Substitutions in a minibinder against dTDP-fucosamine acetyltransferase

The target is dTDP-fucosamine acetyltransferase from a Bacillota bacterium: MDDLFILQPMVKDQIPAIAEIVAENRVFQRYQYNPQKIIHMLETAYDAKDILLTALENGKVRGFVWMQEQAVFGMSAYVKLIAVDYQHHQRGIGQLLMTAVESIAQKNGPNLFVLTSMDNLIAQKFYLRLGYESIGVIRNYVLPGVDELMMRKTWGSLRKE

The starting minibinder is: SKESALEKFLEKFKRLKEVIKAILKAKMKNGNPKQYEKTKKNLKKQLKEETGMSEEEVEKIFEAFEEELREEIKKEQ

The predicted pose of the binder on its target:
Amino acid sequence: MDDLFILQPMVKDQIPAIAEIVAENRVFQRYQYNPQKIIHMLETAYDAKDILLTALENGKVRGFVWMQEQAVFGMSAYVKLIAVDYQHHQRGIGQLLMTAVESIAQKNGPNLFVLTSMDNLIAQKFYLRLGYESIGVIRNYVLPGVDELMMRKTWGSLRKE
Amino acid sequence: SKESALEKFLEKFKRLKEVIKAILKAKMKNGNPKQYEKTKKNLKKQLKEETGMSEEEVEKIFEAFEEELREEIKKEQ
């Protein structure tokens, strides 16, 4: 698969373009993410020094990932948001972004968690192909009537003994 | 204090280095050479801007990163 993208830490000037990508994504529209909310969330994450990476093609943002390093039980990394421009899906952008954040996560612990709805089969297949495993269903978690699937990629136990 | 400020700078620099290395590694494993070089160029610029290092210092740091990453990838194979 040809990789046509550069990868870099997010800069603040990219936040409006990312907000547009997220807001136009059908998956996130269910959760009522609007551009202003997304901009505020990303500005807060930037100031908090969360892991924020962008994939660019010819200077244009094509995808984005936001990872928090000590989110799950205060101990494990969690991908808070990953989004790819819907006009550019299936070009390897998501895999590139996940490969980078997986490398970062491994420096602090052996686990990386993701959350996706039970009915998002495309996302589930994406994570399975990357080596994530289903670990449990959280019923009725974010929205009434919508179950969330927790998946995890692991490189070992929290403790060696 | 002066020691506290130095400690905060070193921790920020360590974190920036780890993010840069992760990006380079991802591009080494899954990218083509042209996009790798563009990514590296942008990361060098960012490191220089955020730390005030000279061009020569940045070049040496990236050479060290690349050697380390090649060894890491080789061990994973």
């Amino acid at each position: 698969m040809d990789d046509l993208f550069i990868l870099q830490p997010m800069v603040k000037d990219q936040i409006p373009a990312i907000a547009e990508i997220v807001a136009e994504n059908r998956v996130f529209q269910r959760y009522q993410y609007n551009p202003q909310k997304i901009i505020h969330m990303l500005e807060t994450a930037y100031d908090a020094k969360d892991i924020l990476l962008t994939a660019l093609e010819n200077g244009k943002v094509r995808g984005f990932v936001w990872m928090q390093e000590q989110a799950v039980f205060g101990m494990s990394a969690y991908v808070k948001l990953i989004a790819v421009d819907y006009q550019h899906h299936q070009r390897g952008i998501g895999q590139l972004l996940m490969t980078a954040v997986e490398s970062i996560a491994q420096k602090n612990g052996p686990n990386l968690f993701v959350l996706t709805s039970m009915d998002n089969l495309i996302a589930q297949k994406f994570y399975l192909r990357l080596g994530y495993e289903s670990i449990g269903v959280i019923r009725n978690y974010v929205l009434p009537g919508v179950d969330e699937l927790m998946m995890r990629k692991t490189w070992g136990s929290l403790r060696k003994e | 204090s002066k020691e506290s400020a130095l400690e905060k700078f070193l921790e920020k620099f360590k974190r920036l280095k780890e993010v840069i290395k992760a990006i380079l590694k991802a591009k080494m494993k899954n990218g083509n050479p042209k996009q790798y070089e563009k990514t590296k160029k942008n990361l060098k610029k960012q490191l220089k801007e955020e730390t005030g290092m000279s061009e020569e210092e940045v070049e040496k740091i990236f050479e060290a990163f690349e050697e380390e990453l090649r060894e890491e990838i080789k061990k994973e194979q």

All structures and binding effects here are computed, and none has been checked by experiment.

1. The first variant is T39S, in the binder's second helix, where Thr39 hydrogen-bonds to the backbone of target Leu7. It is predicted to bind far worse than the starting design, which remains the incumbent. No reliable bound arrangement emerges. Serine keeps the hydroxyl but lacks the methyl group, so threonine's branch may help with packing or with aiming the hydrogen bond.

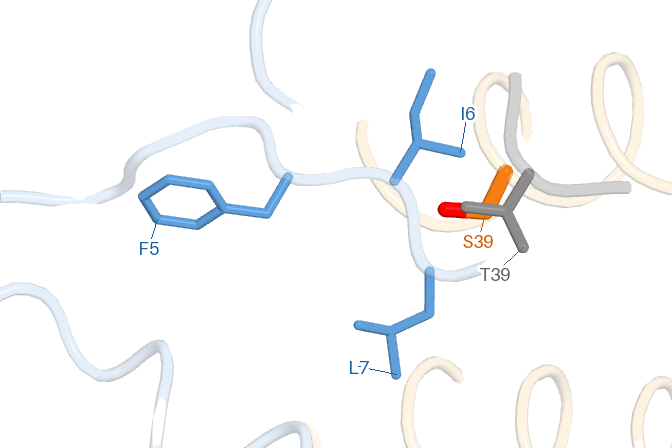
T39S beside target Phe5, Ile6 and Leu7, with the old side chain in gray, the new one in orange and target residues in blue. Throughout, dashed lines are the polar contacts of just the one model drawn; the text goes by what most predictions agree on, which may be fewer bonds.

2. V19D/N32R changes the binder's first helix, where Val19 rests against target Ile104, and the following loop, where Asn32 hydrogen-bonds to the backbone of target Asp3. The result is a large predicted loss, with the binder's placement uncertain. Putting a carboxylate against a hydrophobic surface is a plausible cause, but the two substitutions cannot be separated.

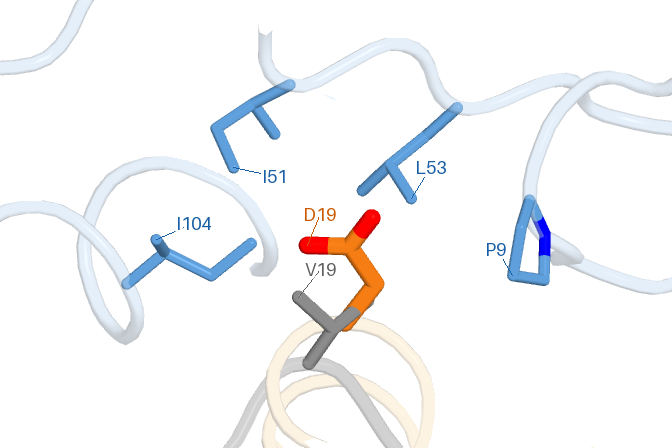
V19D with target Pro9, Ile51, Leu53 and Ile104.

3. A22L enlarges a first-helix alanine that lies against target Ile104. This variant underperforms badly in silico and finds no convincing position on the target. Although leucine suits isoleucine chemically, there is probably too little room for it.

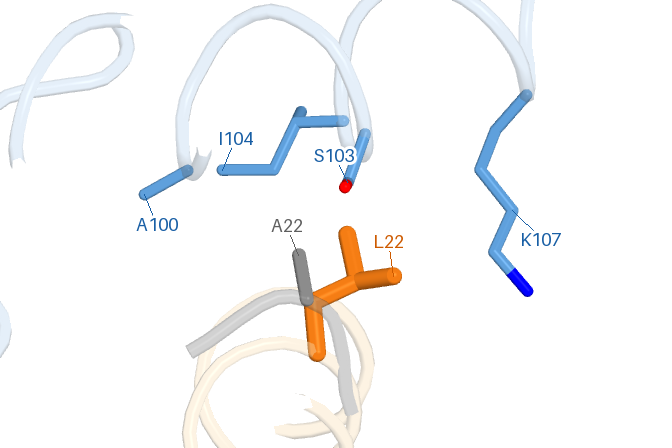
A22L with target Ala100, Ser103, Ile104 and Lys107.

4. A22Q gives the same contact with target Ile104 to a flexible, polar side chain. It is a much poorer predicted binder than the incumbent, again without a dependable complex. Two larger residues of different polarity fare alike, which points to a size limit.

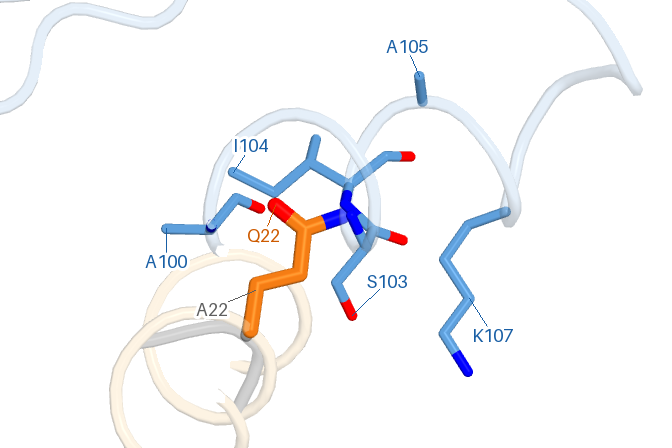
A22Q, overlaid on the earlier design's pose, with target Ala100, Ser103, Ile104, Ala105 and Lys107.

5. N30Y replaces an asparagine late in the first helix that only grazes target Asp3. The substitution is computed to be strongly unfavorable. The complex is too uncertain to assign contacts, though a rigid aromatic ring may be hard to accommodate here.

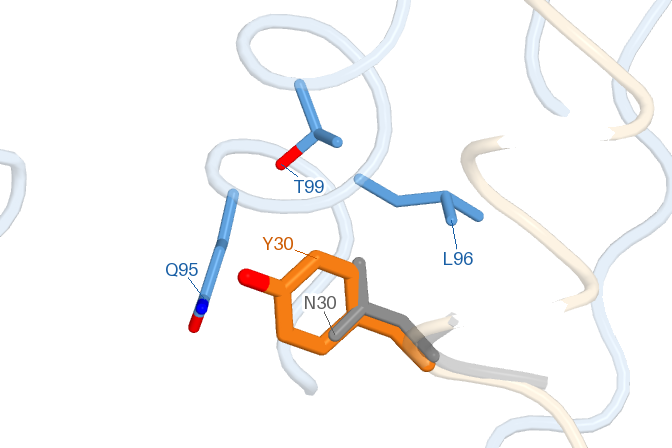
N30Y with target Gln95, Leu96 and Thr99.

6. R15K alters a first-helix arginine that leans on target Lys49, hydrogen-bonds to its backbone and forms a salt bridge with target Glu69. Predicted binding is essentially unchanged, and the incumbent stays. Lysine makes both polar interactions, suggesting that either long, positive side chain can serve. Binder Gln35 also picks up contact with target Phe5.

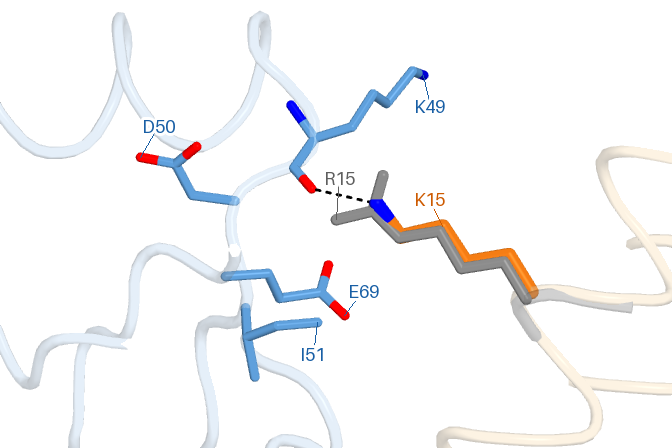
R15K with target Lys49, Asp50, Ile51 and Glu69.

7. Q46F replaces a second-helix glutamine that sits against target Pro9. The variant is predicted to bind better and becomes the incumbent. Binder Phe46 keeps that contact, and binder Asn42 gains a hydrogen bond to target Gln8. Aromatic faces often pair well with proline rings, which may explain the gain along with the new bond.

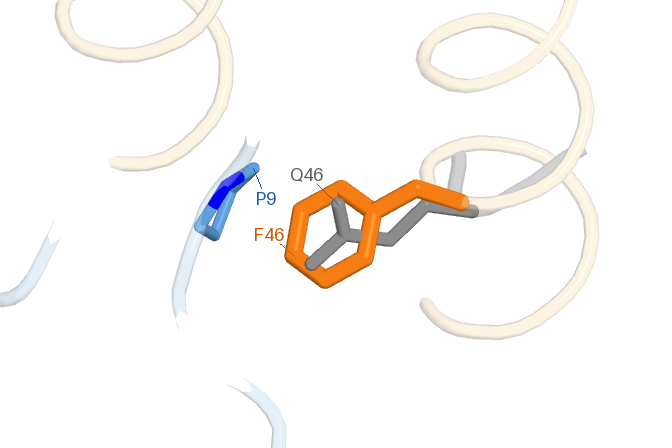
Q46F with target Pro9.

8. E66S lies in the binder's third helix, where Glu66 has no lasting contact with the target. It underperforms the incumbent in silico and is dropped. Serine makes no steady contact either, but among other shifts, binder Lys27 loses its salt bridge to target Asp3 and binder Lys21 approaches the like charge of target Lys107. The effect is presumably indirect, perhaps through net charge or helix stability.

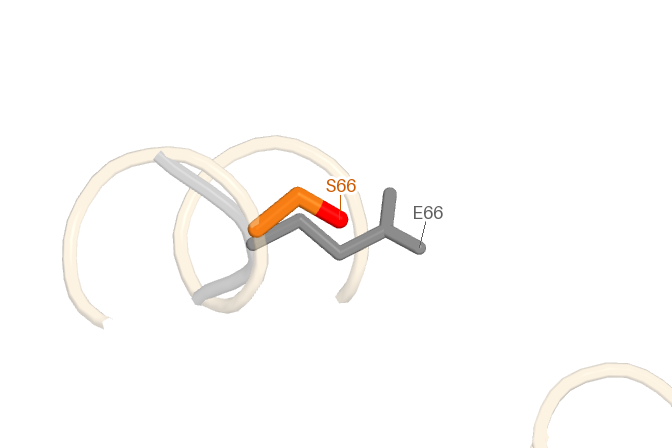
E66S, with no target residue near enough to draw.

9. K38A shortens a second-helix lysine that lies along target Ile6. A large predicted loss follows. Alanine still touches target Ile6, and Leu4 too, but despite some new contacts nearby, binder Thr39 loses its hydrogen bond to target Leu7 and binder Lys27 its salt bridge. The long lysine may help seat the helix against this strand.

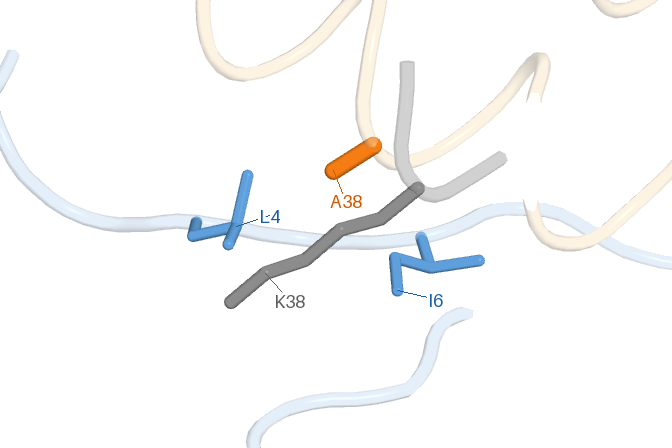
K38A with target Leu4 and Ile6.

10. R15M/N42T changes two polar anchors of the binder: Arg15, linked to target Lys49 and Glu69, and Asn42, hydrogen-bonded to target Gln8. The pair is predicted to bind much worse. Binder Met15 holds no steady contact, while Thr42 touches target Ile6 and Gln8 without the hydrogen bond. Lost polar interactions are a likely cause, though either substitution could be responsible.

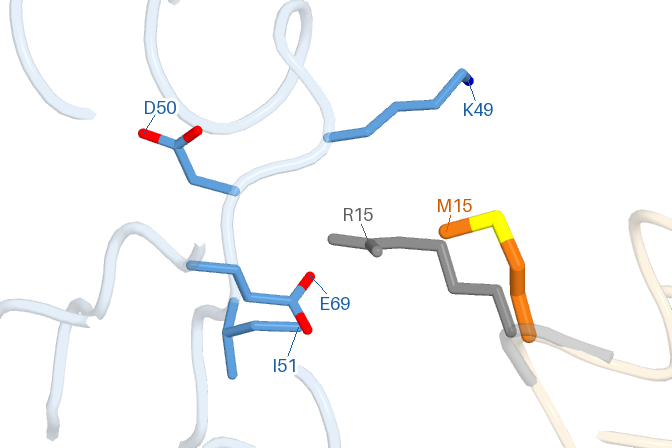
R15M with target Lys49, Asp50, Ile51 and Glu69.

11. A64Q enlarges a third-helix alanine with no persistent target contact. It is computed to be highly unfavorable. Glutamine also stays off the target, yet binder Lys27 loses its salt bridge and Thr39 its hydrogen bond, while the second helix gains some packing. The contacts do not explain how this substitution acts; disturbed packing within the binder is one possibility.

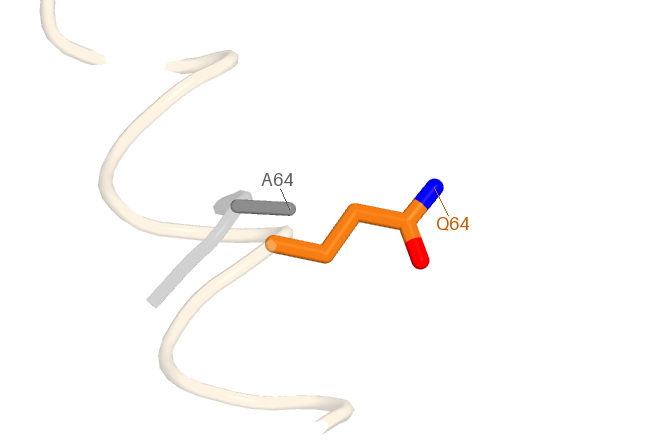
A64Q, with no target residue close enough to show.

12. R15T/E18W replaces binder Arg15, partner of target Lys49 and Glu69, and its first-helix neighbor Glu18, which touches target Lys107. This is a far poorer predicted binder. The tryptophan keeps the Lys107 contact, but the threonine merely brushes target Ile51. Both variants that remove the charge at binder position 15 thus lose heavily, which suggests it matters, although neither isolates it.

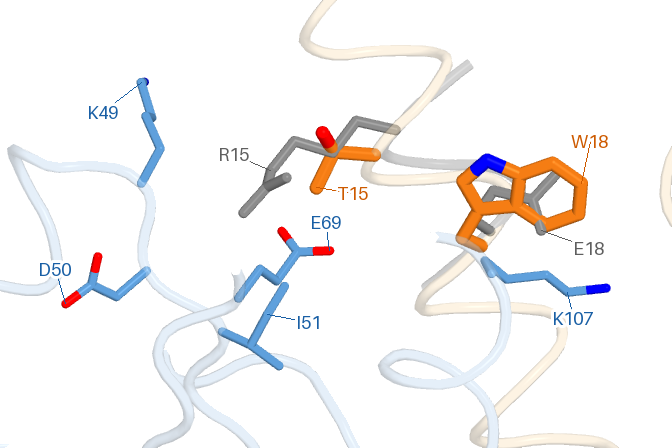
R15T/E18W with target Lys49, Asp50, Ile51, Glu69 and Lys107.

13. F46W enlarges the binder's aromatic ring at target Pro9. It outperforms the incumbent in silico and takes its place. Tryptophan meets the same proline, and its broader face plausibly covers it better. The gain comes despite like charges drawing close: binder Glu18 to target Glu69, and binder Lys21 to target Lys107.

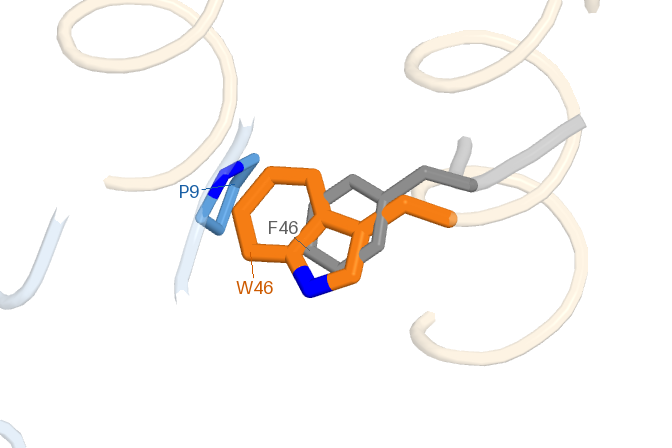
F46W with target Pro9.

14. K25V replaces a first-helix lysine in glancing contact with target Ser103. The variant is predicted to bind worse and is not kept. Valine has no stable target contact, and both like-charge pairings disappear, so the contacts offer little explanation. Valine's low helix propensity may contribute.

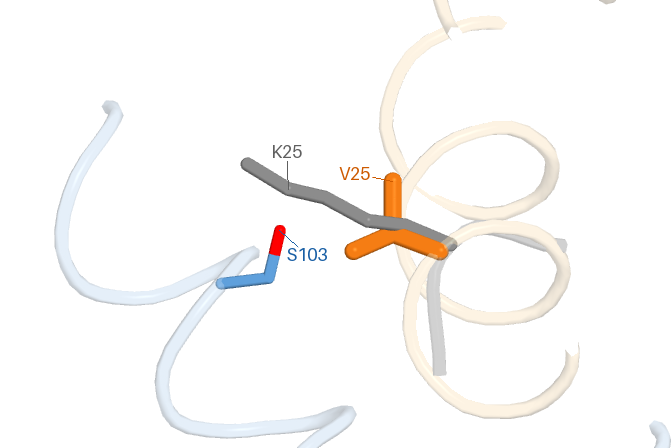
K25V with target Ser103.

15. T39S returns, now in the Trp46 incumbent, where binder Thr39 still hydrogen-bonds to the backbone of target Leu7. Once more the predicted loss is large and the binding mode unresolved. The aromatic contact further along the helix apparently cannot make up for the missing methyl group.

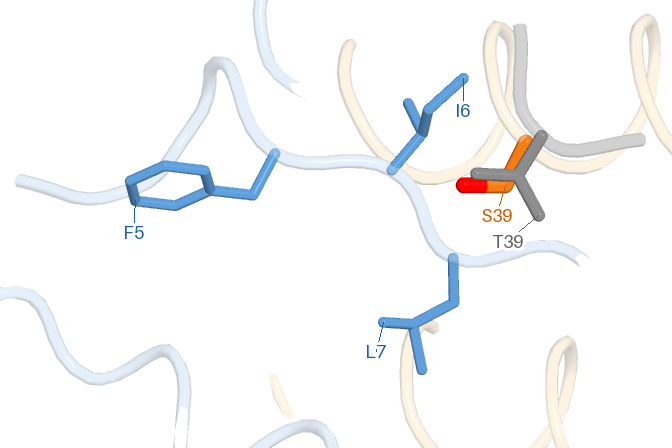
T39S with target Phe5, Ile6 and Leu7.

16. Q35N/T39L shortens binder Gln35, which rests on target Leu4 and Phe5, and removes the threonine bonded to target Leu7. It underperforms severely in silico, leaving no trustworthy complex. Leucine has no hydroxyl, so the result fits a need for both threonine's shape and its polarity, but the shorter residue at binder position 35 may share the blame.

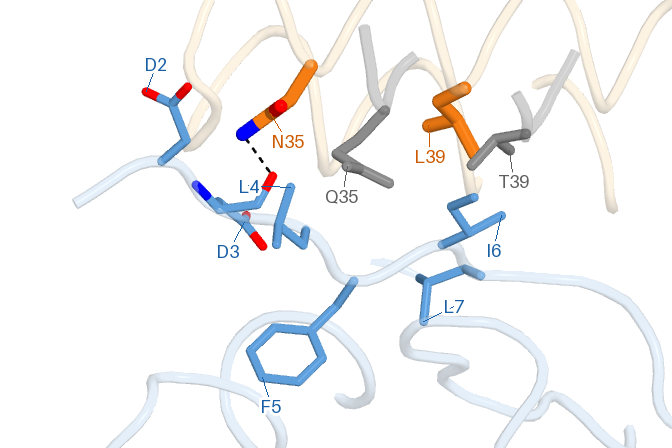
Q35N/T39L with target Asp2, Asp3, Leu4, Phe5, Ile6 and Leu7.

17. V19I/K27A changes two first-helix residues. In the incumbent, Val19 only skims target Pro9, Ile51, Leu53 and Ile104. Binder Lys27 forms a salt bridge with target Asp3, hydrogen-bonds to the backbone of target Phe5 and lies against target Leu7 and Leu96. The variant is a better predicted binder, and both substitutions carry forward. Binder Ile19 now presses on target Ile51, while Ala27 scarcely reaches target Leu96. The binder's contacts with target Asp3 fall away, but its Asn30 settles against target Leu96, its Gln35 takes over the bond to target Phe5, and its Thr39 meets target Ile6. Fuller hydrophobic packing, a closer fit around the alanine, or both may outweigh what is lost.

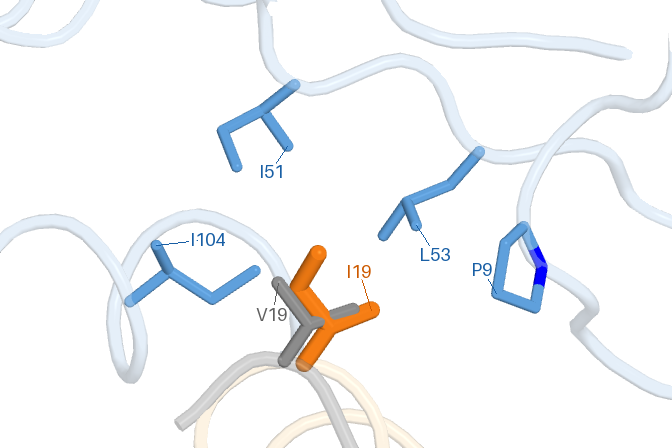
V19I with target Pro9, Ile51, Leu53 and Ile104.

18. N30M/W46F replaces binder Asn30, now against target Leu96, and binder Trp46, on target Pro9. Predicted binding is about level, so the incumbent stands. Methionine keeps the Leu96 contact, phenylalanine touches target Gln8, Pro9 and Val11, and binder Ile19 reaches target Ile104. Since tryptophan beats phenylalanine in variant 13, the substitutions may offset each other, or both may be neutral in this setting.

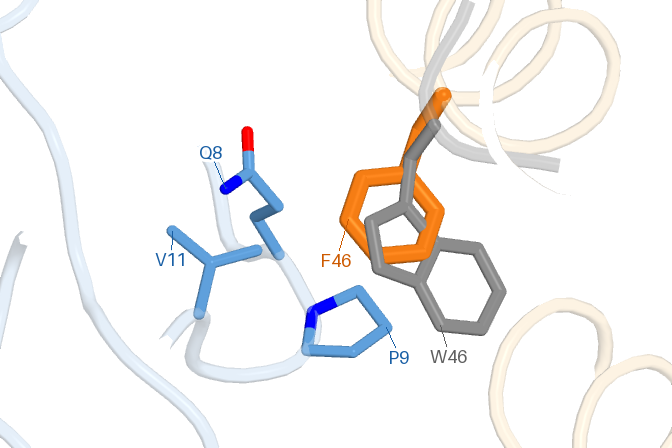
W46F with target Gln8, Pro9 and Val11.

The best design overall is variant 17, which carries V19I/K27A/Q46W relative to the start and is predicted to bind far better, with a confidently modeled interface.

Its sequence is: SKESALEKFLEKFKRLKEIIKAILKAAMKNGNPKQYEKTKKNLKKWLKEETGMSEEEVEKIFEAFEEELREEIKKEQ

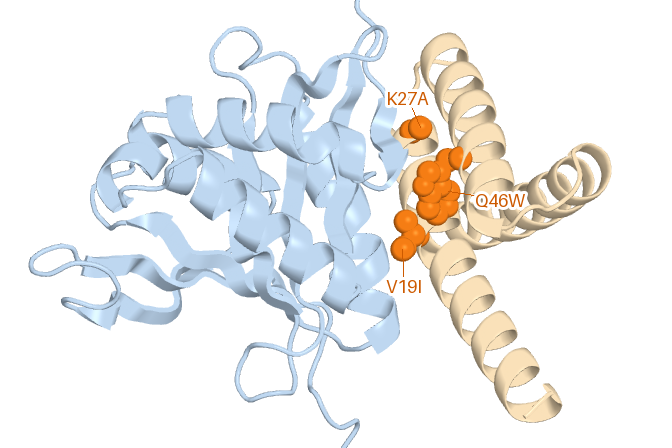
The final complex, with the target in pale blue, the binder in pale orange and side chains that differ from the start as orange spheres.

The predictions favor a binder that lays two helices over the target's Ile6 to Pro9 strand and the neighboring hydrophobic surface. On the binder's first helix, Ile19 meets target Ile51, and Ile23, never varied, contacts target Leu7, Gln8, Pro9 and Leu53. Binder Ala22 and Ala26 face the target helix at Thr99, Ala100 and Ile104, and position 22 appears to need a small side chain. Binder position 15 favors arginine or lysine, to reach target Glu69 and the backbone of target Lys49. The salt bridge to target Asp3 is dispensable, at least when binder Ala27 comes with Ile19.

On the binder's second helix, the predictions favor Lys38 and Thr39 against target Ile6, and an aromatic residue at position 46 on target Pro9, with tryptophan ahead in the direct comparison. Binder Asn42 and Gln35 supply hydrogen bonds to target Gln8 and the backbone of target Phe5, though neither is tested alone. The modeling argues against enlarging binder Ala22, trimming Lys38 or Thr39, or placing tyrosine at 30, and less directly against a negative charge at 19 or a neutral residue at 15. Binder positions with little or no target contact also deserve care, since the substitutions at 25, 64 and 66 all bring predicted losses.